User: My target is an mRNA interferase from Lachnospiraceae, possibly one domain of it. Where does my antibody Fv sit on it?

Target: MLVVQRGDIYLADLGEGVGSEQRGERPVLIVQNNKGNIFSPTVTVLPITTKIHKSEGMPTHVIIDDLKVLTEKSAIMAEQITTIDKTKLIRKLGILDKQFMSKVVNPKLLIQLGFYVEDKKEWRKHY

Starting Fv: VH: QVQLVQSGAEVKKPGASVKVSCKASGYTFTSDAIHWVRQAPGQGLEWMGYIYPKSGGTKYAQNFQDRVTMTRDTSISTAYMELSRLRSDDTAVYYCARVGNWDTYSGGLLYWGQGTTVTVSS VL: DIVMSQSPSSLSASVGDRVTITCKSSQSLADPLTGDSFLAWYQQKPGKSPKLLIYWGSKRESGVPDRFSGSGSGTDFTLTISSLQPEDFATYYCQQVLNAFTFGQGTKLEIK

In silico complex, binder last:
């Protein structure tokens, strides 16, 4: 098993941050590819927040209510994507399943990065 | 050109320590881990660990965990490997190495130092 | 640490022969996202530093002759030299690059 892999949730120290950046100790979702997870001194992560009331209407937030991984209902914030040094990872909290990563998390990342994400249900209605 | 140039040969007595240096050039020293690999005479390659030069974070092989220390000086682009409580079976050539290419996704040790012979004898 | 078992320990072959060297890992080296294998192969000649031949299980490093190929997946891997040349006399090592980067014990190839 990889020490760090894509889909892992870790407790991490995001430090002081600047301006609107997320800061402090919090859960993060690893979204870096696994070659980078092995060879890079850094990892690319999405911070997780319990302030889910701010998630309404946010196309880049993913709500998770998995009590095996986190102690309370939380939001993954794709718009807060950041790179941290691996030494900032404190301990593994759990892992999200591959279907959730591919069907829920990845589309939100694509929206954040400016890629078009088609609503296939709505698209199919019109065609 | 990526180059890794190591310090010269060392002769040590059992119980001493040795510190081998590896000076990097031709790339940004802080971008990639420096690995250390040793080879006893007539024996195979043995991975010892690596250091991330930017953070100083390390990972050591299990059998060296209690005796090896890897450090670096980023101002002179140099990594160090120190092995303590030397014994005769630590006699080996010690290599530093880096993964290939400027991207971190090359999957092997492409760039190698010339090796440093360490002889441990009474 | 992941254990790498290499076989044979040594072999002799003639110029022009096809040779295979095998490597087995104590756990899977597959990347679950891409299917690539976290495995490298090296050639080492006496008195020289190792030379990277193959990475990701099957990708040839630049400048490596195409007679060298890597194959396999999961826990079982093979380095093949399709037509042995005099300059291929060397020792060959596999290395897992998943965690703690351990080497196989080596295979010495002697050319008769």
């Amino acid at each position: 098993m990889l020490v760090v892999q894509r889909g892992d949730i870790y407790l991490a120290d995001l430090g002081e941050g600047v301006g609107s950046e997320q800061r402090g100790e919090r859960p993060v979702l690893i979204v870096q590819n696994n070659k980078g997870n092995i060879f890079s001194p850094t990892v690319t992560v999405l911070p997780i927040t319990t302030k889910i009331h701010k998630s309404e209407g946010m196309p880049t937030h993913v709500i998770i209510d998995d009590l095996k991984v986190l102690t309370e209902k939380s939001a993954i914030m794709a718009e807060q994507i950041t790179t941290i040094d691996k030494t900032k990872l404190i301990r593994k909290l759990g892992i999200l399943d591959k279907q959730f990563m591919s069907k829920v998390v990845n589309p939100k990342l694509l929206i954040q990065l400016g890629f078009y994400v088609e609503d296939k249900k709505e698209w199919r209605k019109h065609y | 050109q990526v180059q890794l140039v190591q310090s010269g040969a060392e002769v040590k007595k059992p119980g001493a320590s040795v510190k081998v240096s590896c000076k990097a050039s031709g790339y940004t020293f802080t971008s990639d881990a420096i690995h250390w690999v040793r080879q006893a005479p007539g024996q195979g390659l043995e991975w010892m660990g690596y250091i991330y030069p930017k953070s100083g974070g390390t990972k050591y092989a299990q059998n060296f965990q209690d005796r090896v220390t890897m450090t670096r000086d980023t101002s002179i682009s140099t990594a160090y490997m120190e092995l303590s409580r030397l014994r005769s079976d630590d006699t080996a050539v010690y290599y530093c190495a880096r993964v290939g290419n400027w991207d971190t996704y090359s999957g092997g040790l492409l760039y190698w130092g010339q090796g440093t012979t360490v002889t441990v004898s009474s | 640490d992941i254990v790498m078992s290499q076989s044979p320990s040594s072999l002799s072959a003639s110029v022009g022969d096809r040779v295979t060297i095998t490597c087995k890992s104590s756990q899977s080296l597959a990347d679950p996202l891409t299917g690539d294998s976290f495995l490298a192969w090296y050639q080492q000649k006496p008195g020289k530093s190792p030379k990277l031949l193959i990475y990701w299980g099957s990708k040839r490093e630049s400048g490596v002759p195409d007679r060298f190929s890597g194959s396999g997946s999961g826990t079982d891997f093979t380095l093949t030299i399709s037509s042995l040349q005099p300059e291929d006399f060397a020792t060959y090592y596999c290395q897992q690059v998943l965690n703690a980067f351990t080497f196989g014990q080596g295979t010495k190839l002697e050319i008769k």

Advisor: It covers a helix bearing Asn34, Lys35, Ile38 and Phe39, the following loop, Lys86 and the N-terminal segment. All structures and binding effects here are computed, not measured. Numbering is sequential along each chain. Antibody residues are marked VH or VL, and unmarked residues are the target's. Each variant is built on the best design so far, the template.

User: VH Tyr52 lies against Ser40, Pro41 and Lys86, hydrogen-bonding to the last, and VL Asp31 hydrogen-bonds to Asn34. How does VH Tyr52Met with VL Asp31Trp rank?

Advisor: Far below the template in predicted binding, with no reliable pose. Losing both hydrogen bonds could explain it, but the mutations can't be separated.

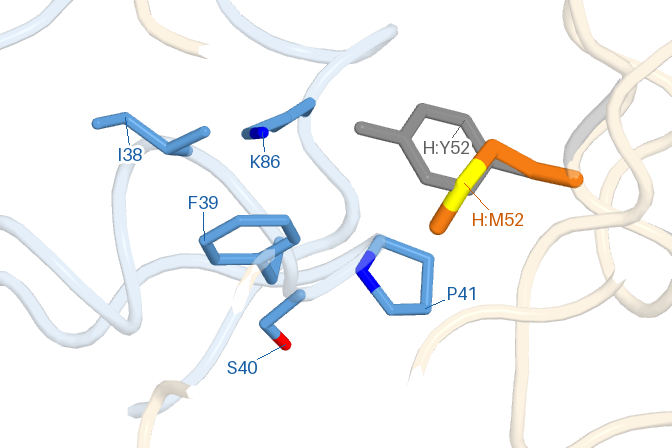
VH Tyr52Met overlaid on the template's pose near Ser40, Pro41 and Lys86, with the old side chain gray, the new orange and the target blue. The close-ups each come from a single predicted structure, whose polar contacts are dashed; only those that persist from model to model count as bonds in the text.

User: VH Ala33 has no stable contact, and VL Val97 touches Phe39. Can I order VH Ala33Tyr with VL Val97Ile without losing binding?

Advisor: No, predicted binding drops sharply, and the complex can't be placed confidently. Both side chains grow, so crowding is possible.

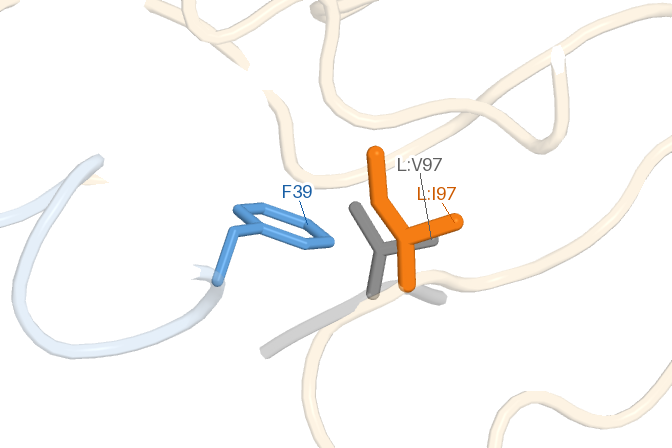
VL Val97Ile beside Phe39.

User: VL Phe38 rests on Asn34 and Ile38. Is binding impaired by VL Phe38Tyr?

Advisor: Yes, severely, in the prediction. No dependable pose emerges, but the added hydroxyl may lack room or a polar partner.

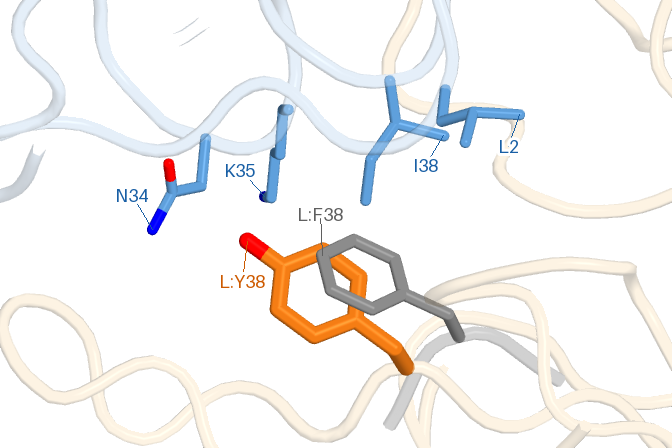
VL Phe38Tyr near Asn34, Lys35 and Ile38.

User: VL Ala30 has no lasting contact, and VL Leu98 grazes Ile38. Assume VL Ala30Leu and VL Leu98Tyr are introduced. Does binding drop?

Advisor: Yes, it's predicted to drop. VL Leu30 still has no steady partner, while VL Tyr98 meets Val3 and hydrogen-bonds to Gln5. These contacts don't explain the loss.

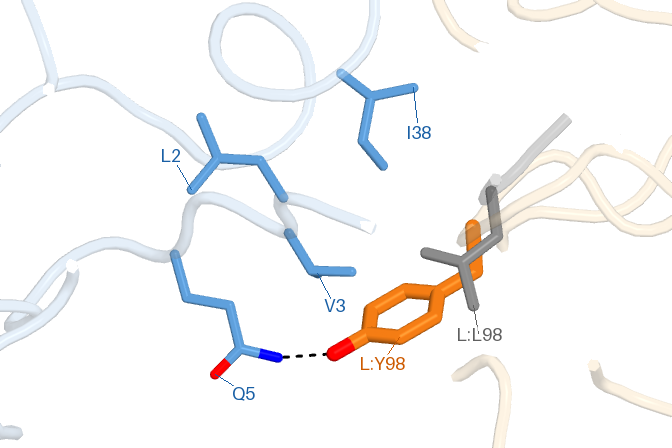
VL Leu98Tyr near Val3, Gln5 and Ile38.

User: VL Trp56 lies against Lys35 and Phe39. Where does VL Trp56Tyr rank when paired with VL Leu98Phe, at the position grazing Ile38?

Advisor: Above the template in predicted binding, so both carry forward. VL Tyr56 keeps the same partners, and VL Phe98 reaches Met1 and Leu2. VL Asp31 and VL Pro32 gain packing on Asn34 and Leu2 respectively, while VL Asn99 leaves Val3. Either the smaller ring or the N-terminal packing could be helping.

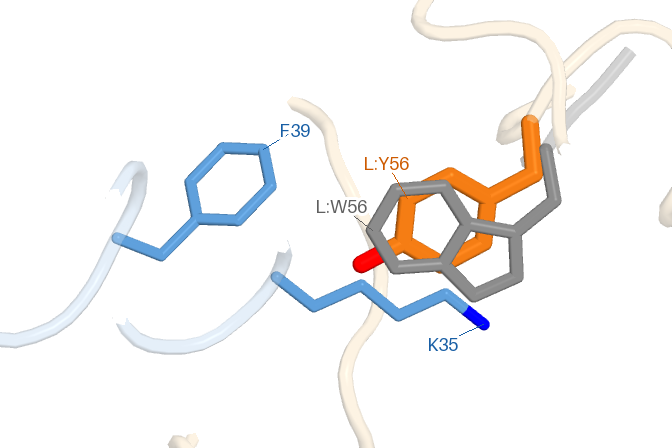
VL Trp56Tyr beside Lys35 and Phe39.

User: VL Pro32 touches Leu2, and its backbone hydrogen-bonds to Lys98. Can I safely order VL Pro32Trp with VH Tyr52Leu, at the Lys86 contact?

Advisor: No, binding is expected to fall. VH Leu52 still touches Pro41 and Lys86 but loses Ser40 and the hydrogen bond. VL Trp32 leans on Lys98 without the backbone bond or Leu2, and neighbouring contacts with Asn34 thin out. Either mutation could be responsible.

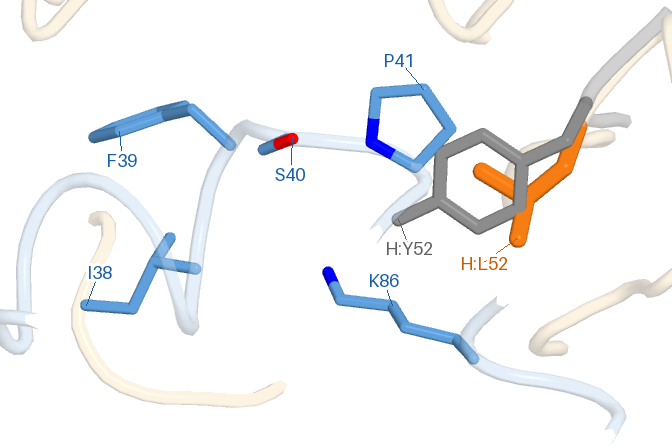
VH Tyr52Leu near Ser40, Pro41 and Lys86.

User: VH Tyr105 and VL Asp36 both touch Lys35, the latter forming a salt bridge. Do VH Tyr105Phe and VL Asp36Glu together impair binding?

Advisor: Not at all; predicted binding improves, making this the template. VH Phe105 stays on Lys35, VL Glu36 keeps the bridge, and VH Trp102 gains Phe39, though VL Leu33 loosens from Arg6 and Asn34. The longer acid or the less polar ring may suit the lysine better.

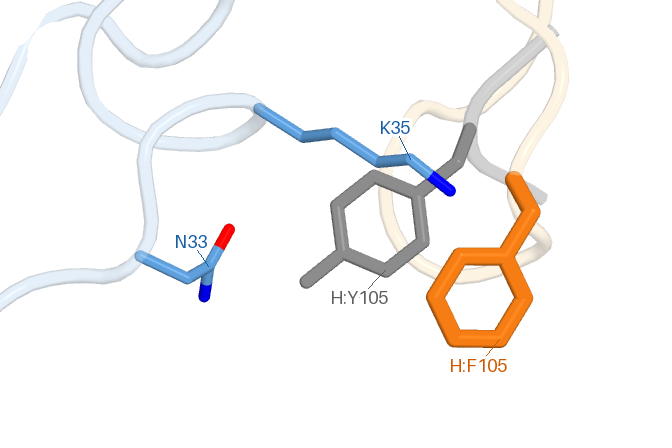
VH Tyr105Phe near Asn33 and Lys35.

User: VL Phe98 sits on Met1 and Leu2. Suppose VL Phe98Leu reverts it. Does binding fall?

Advisor: No, it's predicted to stay about level, and the template keeps VL Phe98. Leucine covers the same residues, so the ring seems dispensable. That suggests VL Trp56Tyr drove the gain when the two positions changed together.

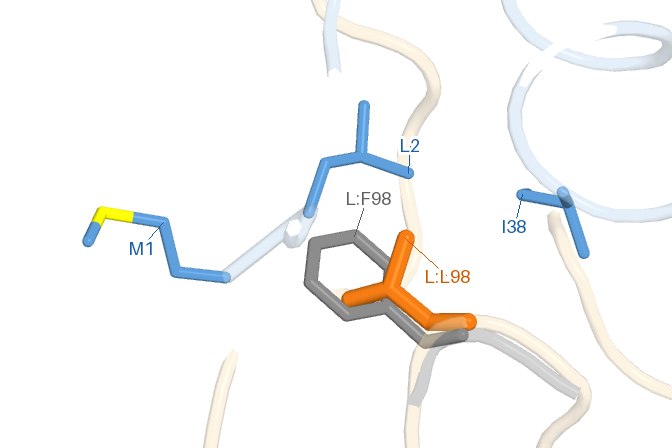
VL Phe98Leu near Met1, Leu2 and Ile38.

User: VL Phe38 now touches Lys35 and Ile38, and VL Tyr56 touches Lys35 and Phe39. How does VL Phe38Ser with VL Tyr56Glu compare?

Advisor: Predicted binding is far below the template's, with no trustworthy pose. Removing both rings probably strips nonpolar cover from the helix, which an acid near Lys35 can't replace.

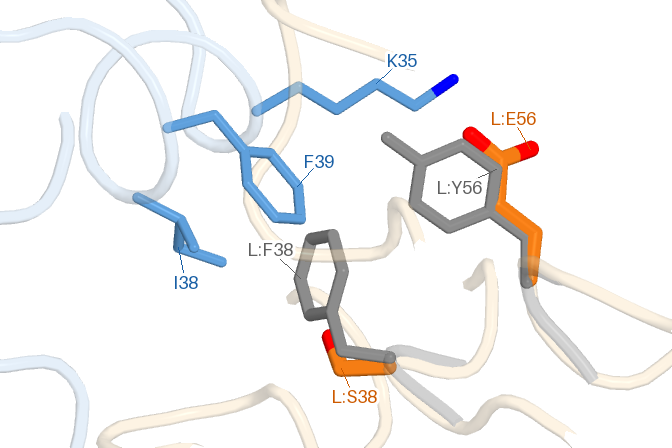
VL Phe38Ser and VL Tyr56Glu overlaid on the template's pose near Lys35, Ile38 and Phe39.

User: VH Tyr52 still holds Ser40, Pro41 and Lys86. Can I order VH Tyr52Asp without worry?

Advisor: No, modelled binding weakens. The ring's contacts vanish, VH Trp102 loses its packing, and the new acid lies near Asp85. Lost packing and charge repulsion probably both contribute.

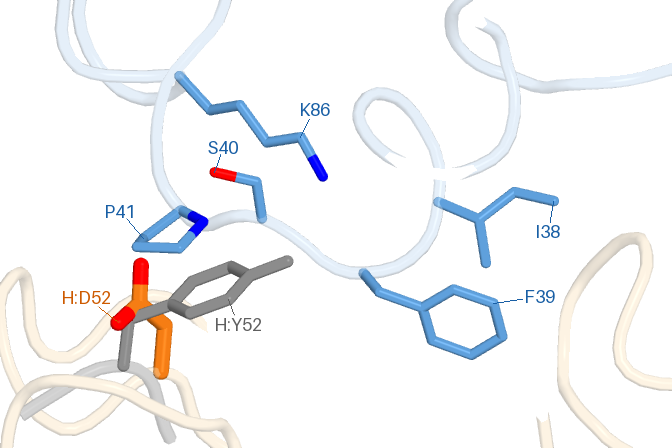
VH Tyr52Asp near Ser40, Pro41 and Lys86.

User: Does VL Pro32His, at the contact with Leu2 and Lys98, harm binding?

Advisor: Yes, it's predicted to. Histidine touches Gln5 instead, giving up Leu2 and the backbone bond. Proline's rigidity may hold CDR-L1 in the shape those contacts need.

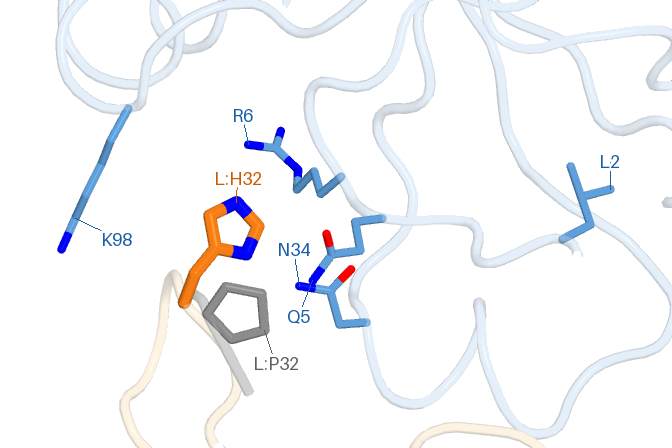
VL Pro32His near Leu2, Gln5 and Lys98.

User: VH Val99 touches Phe39, as does VL Tyr56. With VH Val99Gly and VL Tyr56Trp, does binding drop?

Advisor: Yes, a large drop is predicted. VL Trp56 retains Lys35 and Phe39, but VH Gly99 makes no stable contact, and VH Trp102 leaves Phe39. Glycine may open a gap and loosen CDR-H3, though restoring tryptophan may also cost something.

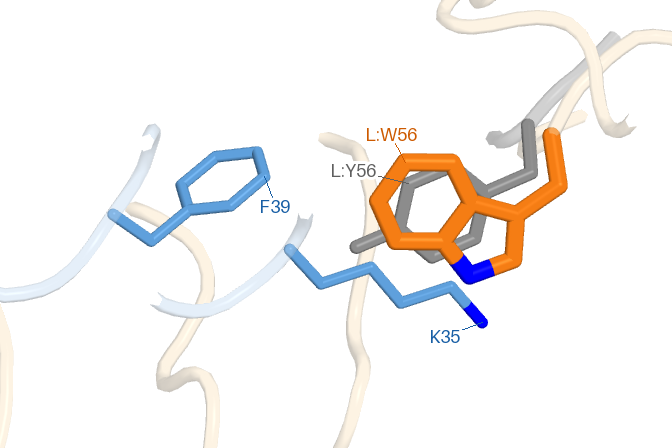
VL Tyr56Trp beside Lys35 and Phe39.

User: VL Asp31 hydrogen-bonds to Asn34, and VL Val97 rests on Phe39. Where does VL Asp31Asn with VL Val97Leu rank?

Advisor: Far below the template in computed binding, without a credible pose. Both look conservative, but the lost charge or the extra bulk beside Phe39 may matter.

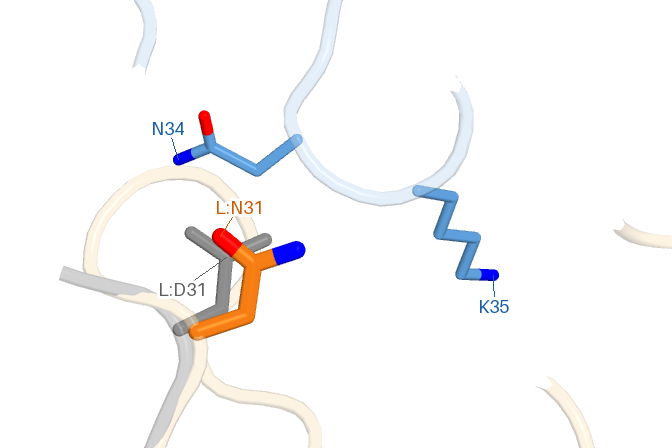
VL Asp31Asn overlaid on the template's pose near Asn34 and Lys35.

User: Is VH Val99Lys, at another Phe39 contact, safe to order?

Advisor: No, expected binding falls steeply. There is no reliable structure, but a long, charged side chain probably fits poorly where valine meets an aromatic ring.

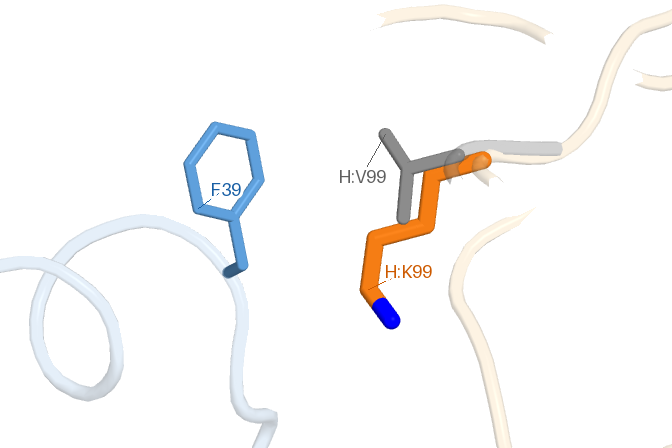
VH Val99Lys beside Phe39.

User: VL Pro32 contacts Leu2 and Lys98, and VL Val97 contacts Phe39. Is binding impaired by VL Pro32Trp with VL Val97Asn?

Advisor: Yes, heavily, by prediction, and the pose is uncertain. Losing proline's constraint or putting a polar amide against Phe39 could each contribute.

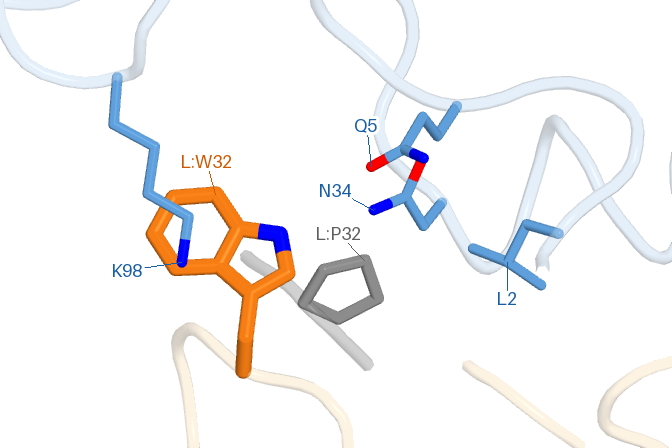
VL Pro32Trp overlaid on the template's pose near Leu2, Gln5 and Lys98.

User: VL Leu33 only brushes Arg6, Asn34 and Lys98. Assuming VL Leu33Asp, does binding drop?

Advisor: No, it's predicted to rise, and this becomes the template. VL Asp33 hydrogen-bonds to Asn34, and VL Pro32 gains Gln5. A small acid probably suits this polar, positively charged patch better than a loosely held leucine.

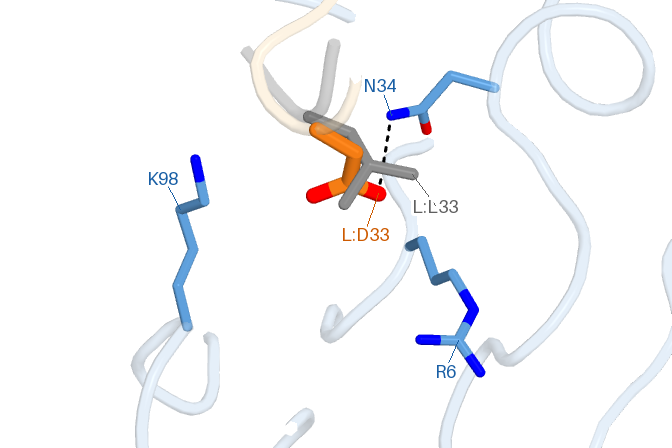
VL Leu33Asp near Arg6, Asn34 and Lys98.

User: VL Gln27 hydrogen-bonds to the backbone of Met1. How does VL Gln27Glu rank?

Advisor: About level in predicted binding, so the template stays. Glutamate makes the same bond, and its charge apparently adds little.

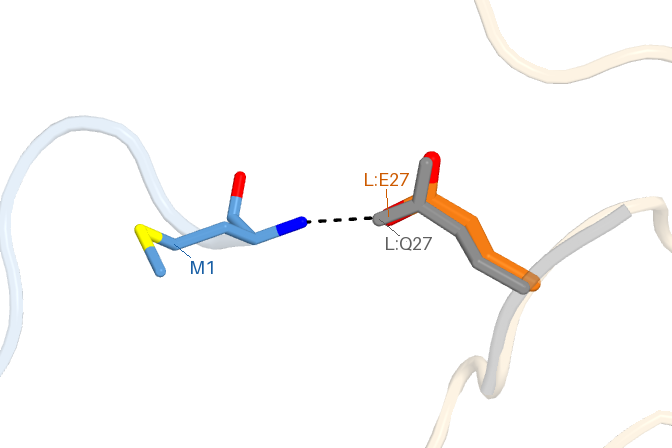
VL Gln27Glu beside Met1.

User: Which design is best overall?

Advisor: The one carrying VH Tyr105Phe, VL Leu33Asp, VL Asp36Glu, VL Trp56Tyr and VL Leu98Phe. It's predicted to bind far better than the start, with moderate confidence in the modelled interface.

Its sequence: VH: QVQLVQSGAEVKKPGASVKVSCKASGYTFTSDAIHWVRQAPGQGLEWMGYIYPKSGGTKYAQNFQDRVTMTRDTSISTAYMELSRLRSDDTAVYYCARVGNWDTFSGGLLYWGQGTTVTVSS VL: DIVMSQSPSSLSASVGDRVTITCKSSQSLADPDTGESFLAWYQQKPGKSPKLLIYYGSKRESGVPDRFSGSGSGTDFTLTISSLQPEDFATYYCQQVFNAFTFGQGTKLEIK

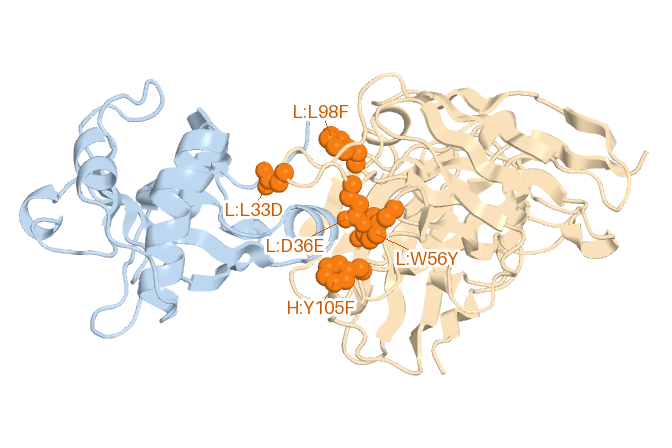
The whole final complex, with the target pale blue, the antibody pale orange and side chains that differ from the start as orange spheres.

User: What does this target want from a binder?

Advisor: The predictions favor close nonpolar packing around Ile38 and Phe39, from compact VH Val99 and VL Val97 and the rings of VL Phe38, VL Tyr56 and VL Phe101. They favor acids along the helix's polar side: VL Asp31 and VL Asp33 for Asn34, and VL Glu36 for Lys35, which VH Phe105 also covers. At the edges, they favor VH Tyr52, offering both a ring and a hydrogen bond to Lys86, and VL Pro32 near Leu2 and Lys98. Around Met1 there is latitude, with phenylalanine or leucine at VL 98 and glutamine or glutamate at VL 27.

They argue against a hydroxyl on VL Phe38, lysine at VH 99, an acid at VH 52 near Asp85, and replacing VL Pro32. Larger or polar residues at VL 97 also look risky, although that evidence comes only from paired mutations.